The target is an Enterococcus protein containing an FeS cluster biogenesis domain, and the sequence used may cover only part of it. The nanobody's site spanned the target's N-terminal strand, the helix that follows, and neighbouring strands and loops.

Target sequence: MMELKMSQAVINKLEGYHSNEGTLLLDLDDGVGPYSKLGICSLDTSFRFLLVSDKEVPAPYTITLSSAVGPIYIKDYTANYFDQEPKLNLNERFQSIILETESGVVDRNVEIIDLRKQSF

Starting nanobody: QVQLVESGGGLVQAGGSLRLSCAASGRTDLIVTLAWFRRAPGKEREFVAAIHVATGITYYTDSVKGRFTISRDHAKNTVSLQMNSLRPEDTAVYYCAAFALPDDGYYSISSWGQGTRVTVSA

Predicted starting complex, target first:
Amino acid sequence: MMELKMSQAVINKLEGYHSNEGTLLLDLDDGVGPYSKLGICSLDTSFRFLLVSDKEVPAPYTITLSSAVGPIYIKDYTANYFDQEPKLNLNERFQSIILETESGVVDRNVEIIDLRKQSF
Amino acid sequence: QVQLVESGGGLVQAGGSLRLSCAASGRTDLIVTLAWFRRAPGKEREFVAAIHVATGITYYTDSVKGRFTISRDHAKNTVSLQMNSLRPEDTAVYYCAAFALPDDGYYSISSWGQGTRVTVSA
């Protein structure tokens, strides 16, 4: 069972987006998947929360992370980023979500993108 | 520091209903989220449902949406899982879990119950 730890500040921020009214994805912005055209494909590792309205999570989002805000789905081939005690904290100065592991910082700014009112 | 005890498991026919309960005791003031997980034979434990204590916001895994309802009774420090339209694939040991005040500032699962068995016959 894979778990994503998070600080209280991250919990509060995600709940402020009404994340229970949709499906929450933690998406590597690498040009792969049904939501790839909405991202900025960069040379740096870049993750983003995608909040989608669909009732069924499409491929390749087949792996679930358990969290204090419910299930978070990831693309199956990105699972290795989450092997080493992954956790989310909030930089309160910039209100940016930081993803880190035992190996160090994975992404200093995990954005939240609410897709529930967009047509795809 | 948080103790969880599940009850309400049993044998039920497909299409039937069952209600699970979980009683929390100890440092329940530290709990941010109460959740249900399940383990089917030969499989890993998987998330089923959760309720955030402060807001009452609920979360469900996709396979149970519309069939299962998690609820909390503040007065009794209990969380319940109402399971309707049960299917054979819902057969599992169901565990109550608590996401509670962290050692390191990151909320994670800190306590598990012993589990309650649910069997859904075809």

Every structure and binding outcome here was computed, and nothing was measured.

In the starting model, the binder's CDR3 lay along the target's N-terminal strand, CDR2 faced target Glu15 on the helix, and binder Thr33, Phe47 and Phe99 met the target stretch from Ser67 to Pro71. Each variant carried mutations in the nanobody and was compared with the parent sequence, meaning the best design up to that point.

The H52R mutation boosted predicted affinity for the target. His52, in the binder's CDR2, had hydrogen-bonded to target Glu15 and rested against it. Arginine kept the packing and formed a salt bridge, so its positive charge was probably a better match for the carboxylate than a largely neutral histidine. H52R was carried forward.

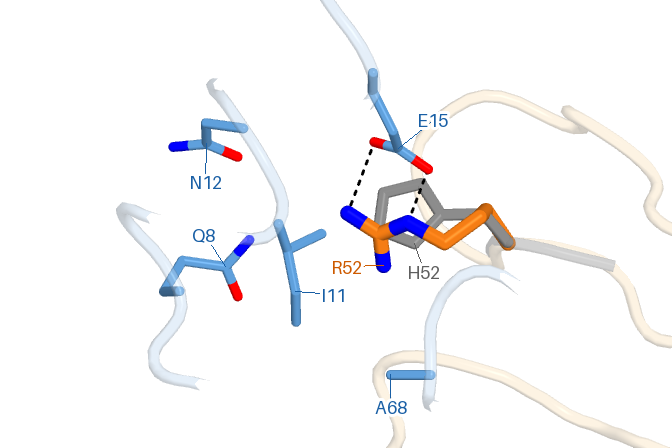
H52R is shown with the old side chain in gray, the new one in orange, and target residues including Ile11, Asn12 and Glu15 in blue. Here and below, any dashes link polar atoms that lie close in one sampled model; the text counts only contacts that most of the models share.

The modelled interaction made by the I57T/F99D variant lost a great deal of strength against the parent sequence. Binder Ile57 had lain against target Glu15 and Asn20, and Phe99 against target Ser67 and Ala68. The variant could not be placed reliably, so its contacts are unknown. Exchanging a packed ring for a charge is often costly, but the two mutations were not separated.

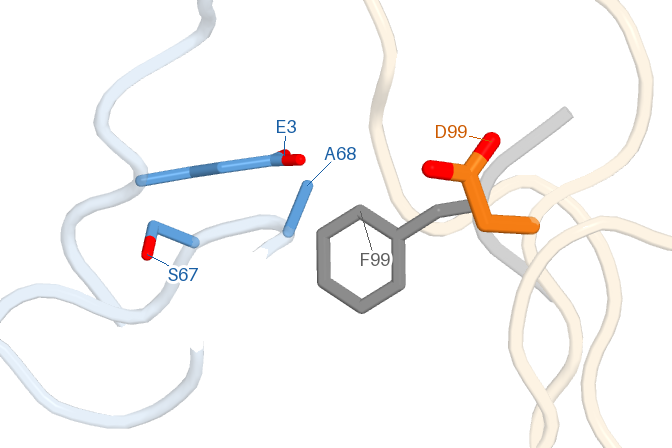
F99D is shown beside target Glu3, Ser67 and Ala68.

Together, T55Y, G105D and S108Y were a large loss for predicted binding. In the parent, Thr55 had no stable partner, Gly105 grazed target Met6 through Gln8, and Ser108 leaned on target Lys5. No dependable complex emerged for the variant. Each mutation added bulk, so crowding is one possible cause.

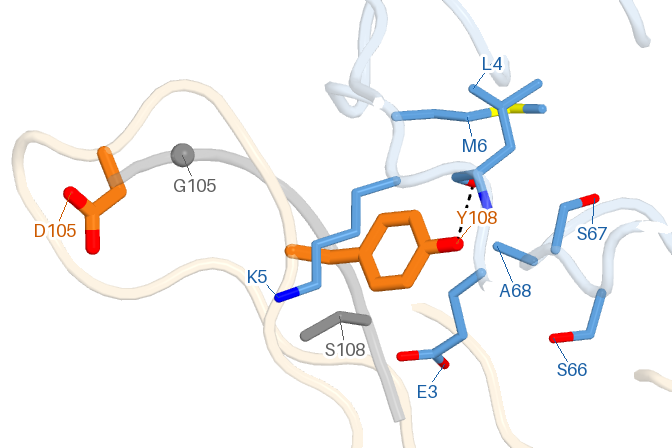
S108Y and G105D are shown with target Glu3 through Met6 and Ser66 through Ala68.

Scoring Y59F with Y107I and I109T suggested poorer binding to the target. Binder Phe59 kept the tyrosine's packing but lacked the hydroxyl that had bonded to target Glu15. In CDR3, Ile107 and Thr109 preserved the backbone hydrogen bonds to target Met6 and Glu3, and Thr109 added a side-chain bond to the latter. Framework Phe37 and Trp112, however, came away from target Met1. The losses apparently outweighed the gains.

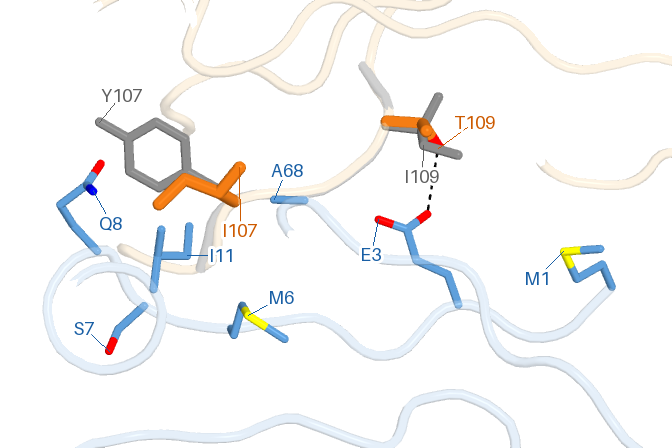
Y107I and I109T are shown among target Met1, Glu3, Met6, Gln8 and Ile11.

As a variant of the parent sequence, T55D was predicted to be a weaker binder. Thr55 in CDR2 had made no lasting contact, whereas aspartate brought a negative charge close to target Glu15. Repulsion is the likely explanation, and it illustrates how a position can matter without touching the target.

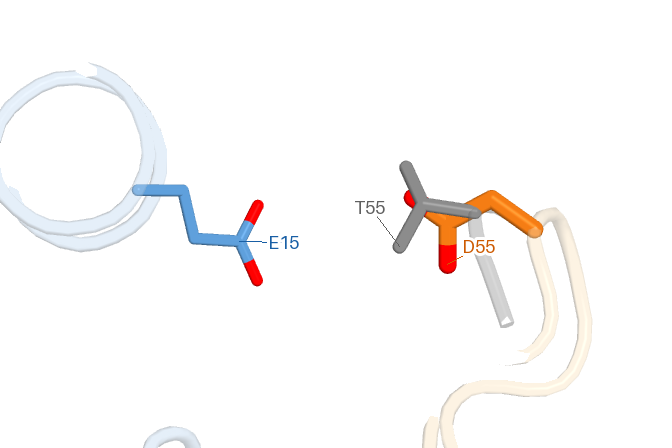
T55D is shown next to target Glu15.

With I57N and F99Y, predicted binding improved. Binder Asn57 replaced isoleucine's nonpolar contact with target Glu15 by a hydrogen bond and stayed against target Asn20. Binder Tyr99 kept the ring on target Ser67 and Ala68 while adding a bond to the Ser67 backbone. Binder Thr55 also began to bond to Glu15. An amide plausibly suits that carboxylate better than a hydrocarbon does, though either mutation could have driven the gain. Both entered the parent sequence.

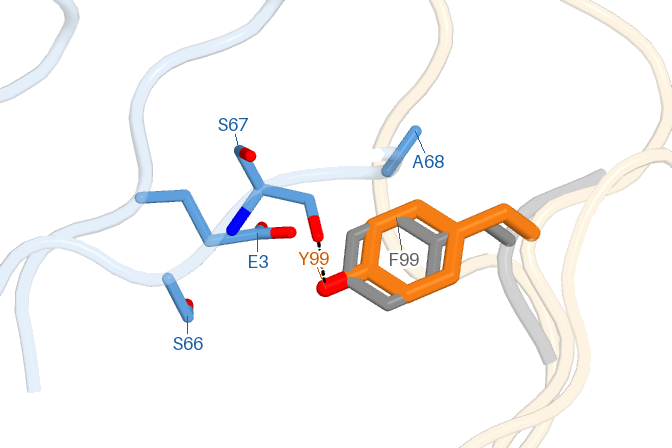
F99Y is shown with target Glu3, Ser66, Ser67 and Ala68.

The T55L, N57G and S108T mutations severely compromised predicted affinity. Binder Thr55 and Asn57 had both donated hydrogen bonds to target Glu15, and neither leucine nor glycine has a side chain that can do so. Gly57 also kept only a glancing contact with target Asn20. Binder Thr108 stayed on target Lys5 and gained a bond to Glu3, seemingly too little to make up the difference.

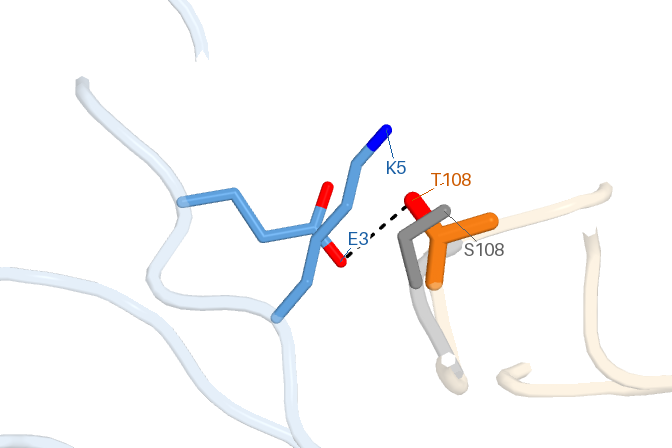
S108T is shown beside target Glu3 and Lys5.

The computed interaction made by the Y106Q/I109Y variant was far weaker than the parent's. In CDR3, Tyr106 had spanned target Lys5, Met6 and Lys87 through Asn89, while the Ile109 backbone had bonded to target Glu3. Both replacements only skimmed the surface. The nanobody shifted, and its framework Glu44 and Phe47 lost contacts, suggesting that this part of CDR3 helped position the whole binder.

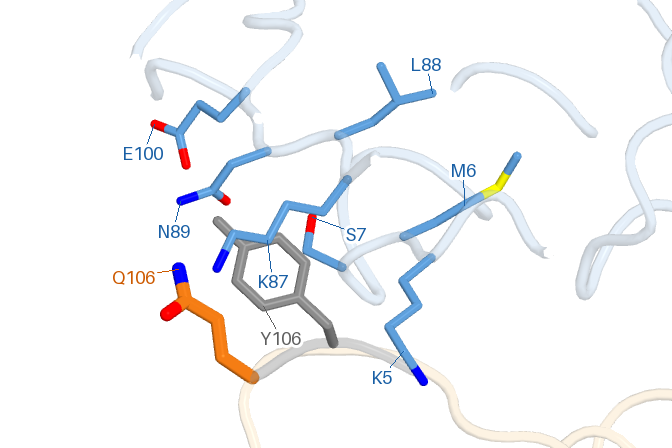
Y106Q is shown among target Lys5, Met6, Lys87, Leu88 and Asn89.

T55D, made this time in the parent carrying Asn57, was a large loss for predicted binding. Binder Thr55 now had a hydrogen bond to target Glu15, and aspartate replaced it with a confrontation between like charges. Binder Asn57 lost its own bond to Glu15, and Thr33 its bond to target Ala68. The penalty probably grew because there was now more of a network to disrupt.

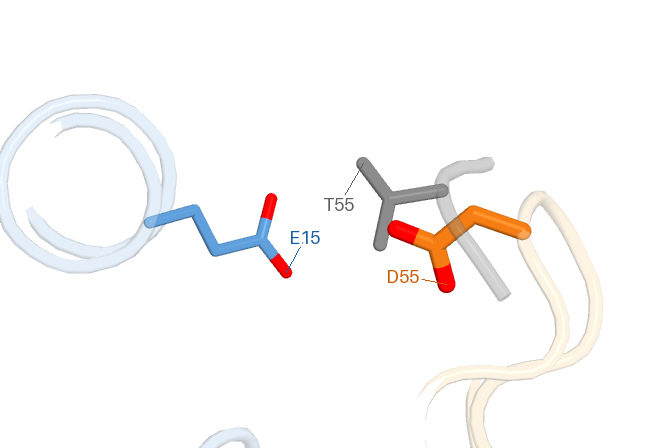
T55D is shown with target Glu15.

Scoring Y106D with S108Q suggested much poorer binding. Binder Asp106 gave up the tyrosine's broad packing and merely brushed target Met6 through Gln8. Binder Gln108 made new hydrogen bonds to target Glu3, Leu4 and Met6, yet the nanobody moved and lost framework contacts with target Met1, Ser66 and Gly70. Extra local bonds need not improve an interface as a whole.

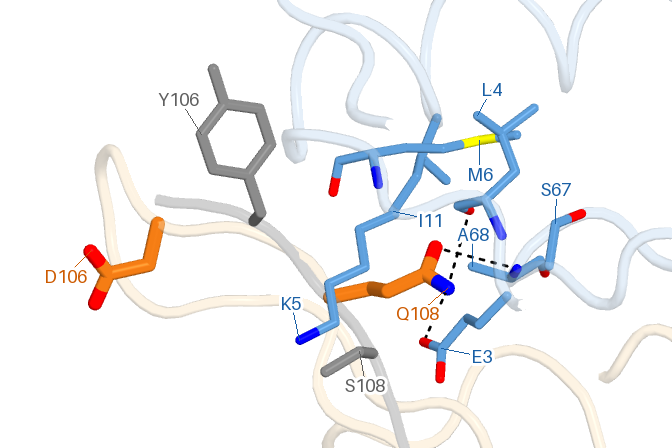
S108Q and Y106D are shown with target Glu3 through Met6, Ile11, Ser67 and Ala68.

The variant combining T55S, N57T and Y99E was predicted to be a far weaker binder than the parent sequence. Binder Thr55 and Asn57 had bonded to target Glu15, and Tyr99 had covered target Ser67 and Ala68. The new complex was too uncertain to interpret. Serine and threonine can still donate hydrogen bonds, so suspicion falls on the acid at position 99, echoing the variant with F99D.

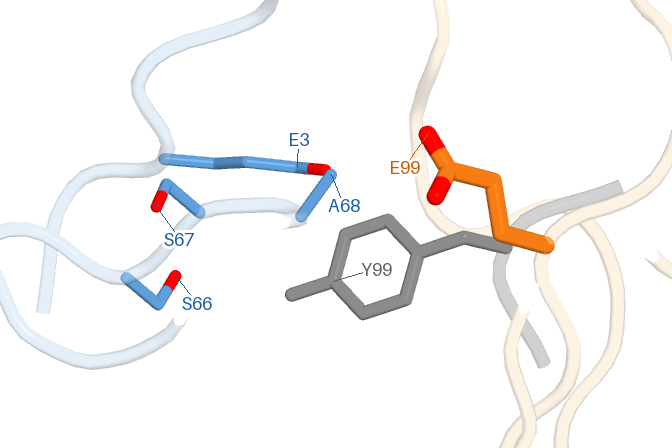
Y99E is shown near target Glu3, Ser66, Ser67 and Ala68.

With A54E, Y99F and P102Q, modelled binding improved. Binder Phe99 lost the hydrogen bond to the target's Ser67 backbone and lay across Ser66, Ser67 and Ala68. Binder positions 54 and 102 had no consistent contact before or after. Elsewhere, binder Tyr106 reached target Ser7 and Tyr107 bonded to target Gln8, while other contacts lapsed. These changes do not clearly explain the gain, but the hydroxyl at position 99 appeared dispensable. All three mutations were carried forward.

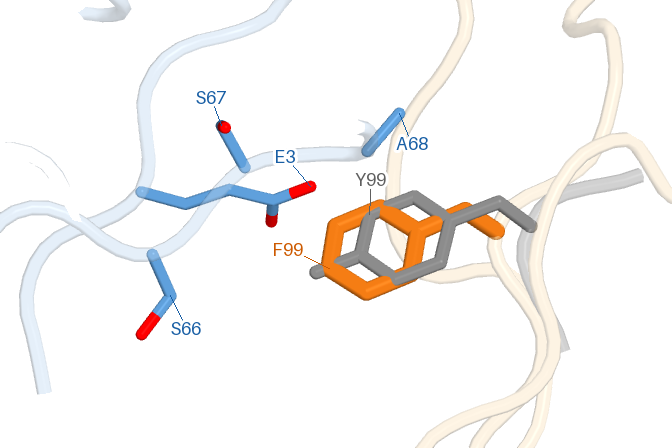
Y99F is shown alongside target Glu3, Ser66, Ser67 and Ala68.

The T33L, N57Y and Y106Q mutations compromised predicted affinity. Leu33 in CDR1 lost threonine's hydrogen bond to the backbone of target Ala68. Binder Tyr57 bonded to the backbone of target Asn20 instead of to Glu15, and Arg52 lost its packing against the target helix. Binder Gln106 retained much of the tyrosine's footprint and bonded to target Met6 and Asn89, so the cost may have arisen in the other two loops.

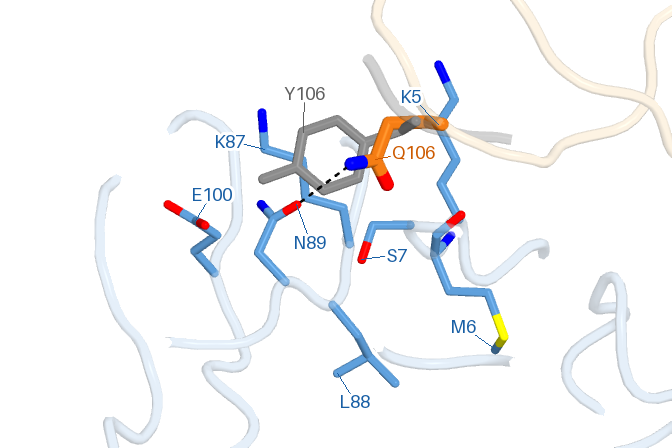
Y106Q is shown with target Lys5, Met6, Ser7, Lys87 and Asn89.

The predicted interaction made by the N57S/Y106V variant roughly kept the strength of the parent sequence. Binder Ser57 left target Asn20 but still bonded to Glu15. Binder Val106 lost target Asn89 while holding Lys5, Met6, Ser7 and Lys87, and binder Asp104 gained a salt bridge to that last lysine. A ring at position 106 thus seemed unnecessary here, perhaps because the salt bridge compensated. The parent was retained.

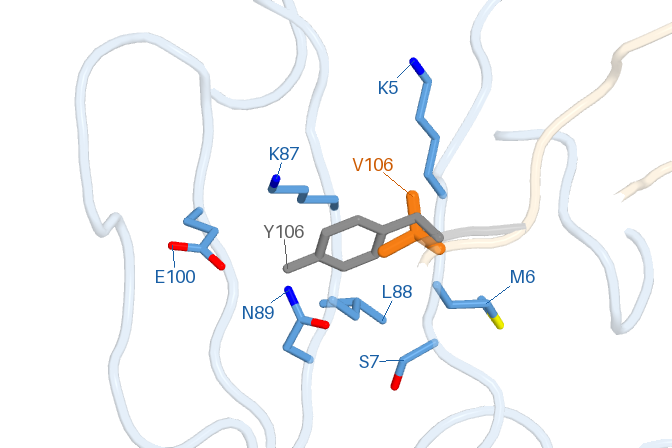
Y106V is shown among target Lys5, Met6, Ser7, Lys87 and Asn89.

N57T with F99E was a large loss for computed binding. Binder Thr57 stayed against target Asn20 but dropped the bond to Glu15. Binder Glu99 found hydrogen bonds to target Ser66 and Ser67, yet unlike phenylalanine it put a negative charge near target Glu3. That repulsion, along with the cost of stripping water from a carboxylate, could explain why every variant with an acid here fared so poorly.

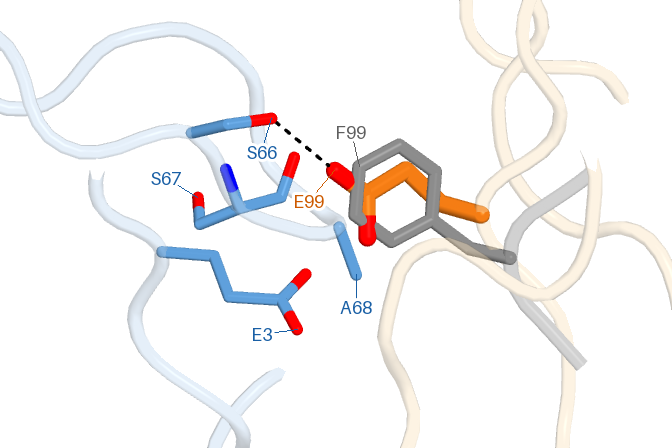
F99E is shown beside target Glu3, Ser66, Ser67 and Ala68.

Scoring N57T with S108E suggested essentially unchanged binding, and neither was kept. This time binder Thr57 maintained the hydrogen bond to target Glu15, although Tyr59 lost its own. Binder Glu108 added a salt bridge to serine's contact with target Lys5 but approached target Glu3 and Glu85, so attraction and repulsion may have cancelled. Tolerance of N57T here points to the acids at position 99 as the main earlier problem.

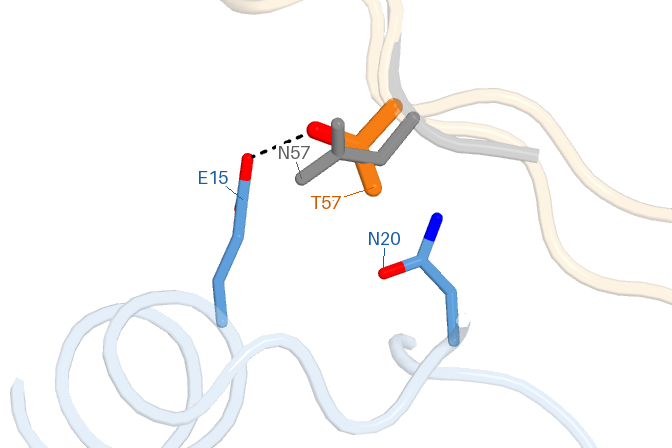
N57T is shown with target Glu15 and Asn20.

As a variant of the parent sequence, T55K/N57Y was predicted to be about equally effective. Binder Lys55 turned threonine's hydrogen bond with target Glu15 into a salt bridge. Binder Tyr57 rested on target Glu15 and Asn20 without asparagine's hydrogen bond, and Tyr59 also stopped bonding to that glutamate. The charge pair plausibly just offset those losses, and the parent stayed in place.

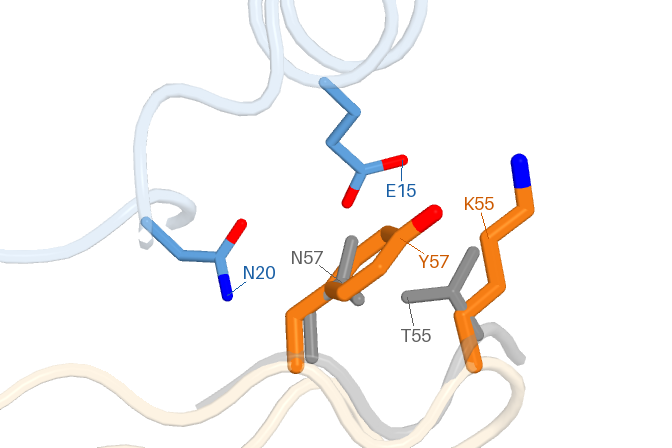
N57Y and T55K are shown beside target Glu15 and Asn20.

The best design overall carried H52R, A54E, I57N and P102Q, with position 99 back at its original phenylalanine. It was predicted to bind far better than the starting nanobody, and its interface was modelled with confidence.

Final nanobody: QVQLVESGGGLVQAGGSLRLSCAASGRTDLIVTLAWFRRAPGKEREFVAAIRVETGNTYYTDSVKGRFTISRDHAKNTVSLQMNSLRPEDTAVYYCAAFALQDDGYYSISSWGQGTRVTVSA

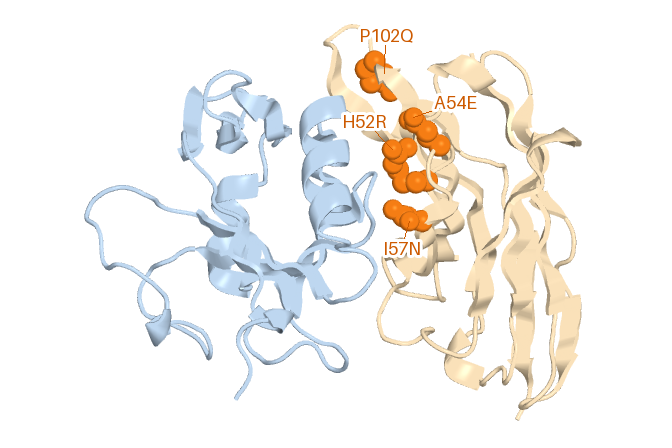
The final complex is shown with the target in pale blue, the binder in pale orange, and side chains that differ from the start as orange spheres.

Against this target, the predictions favor a CDR2 that surrounds target Glu15 with positive charge and hydrogen-bond donors. Binder Arg52 has the clearest support, as the only gain made by a lone mutation, and Thr55, Asn57 and Tyr59 complete the arrangement. Serine or threonine at position 57 was tolerated in variants where it still bonded to the glutamate.

In CDR3, they favor an aromatic ring at position 99 over target Ser67 and Ala68, and a side chain at 106, such as tyrosine or valine, that packs against target Lys5, Met6 and Lys87. The best models also preserved backbone bonds from binder Tyr107 and Ile109 to the target's N-terminal strand, the bond from binder Thr33 to target Ala68, and framework contacts around target Met1 and Gly70.

The predictions disfavor aspartate at binder position 55 and, on evidence from combined mutations, acids at 99 or 106 and the removal of donors around target Glu15 without compensation. Acids were accommodated at binder positions 54 and 108, so each charge is best judged by the target residues it would sit beside.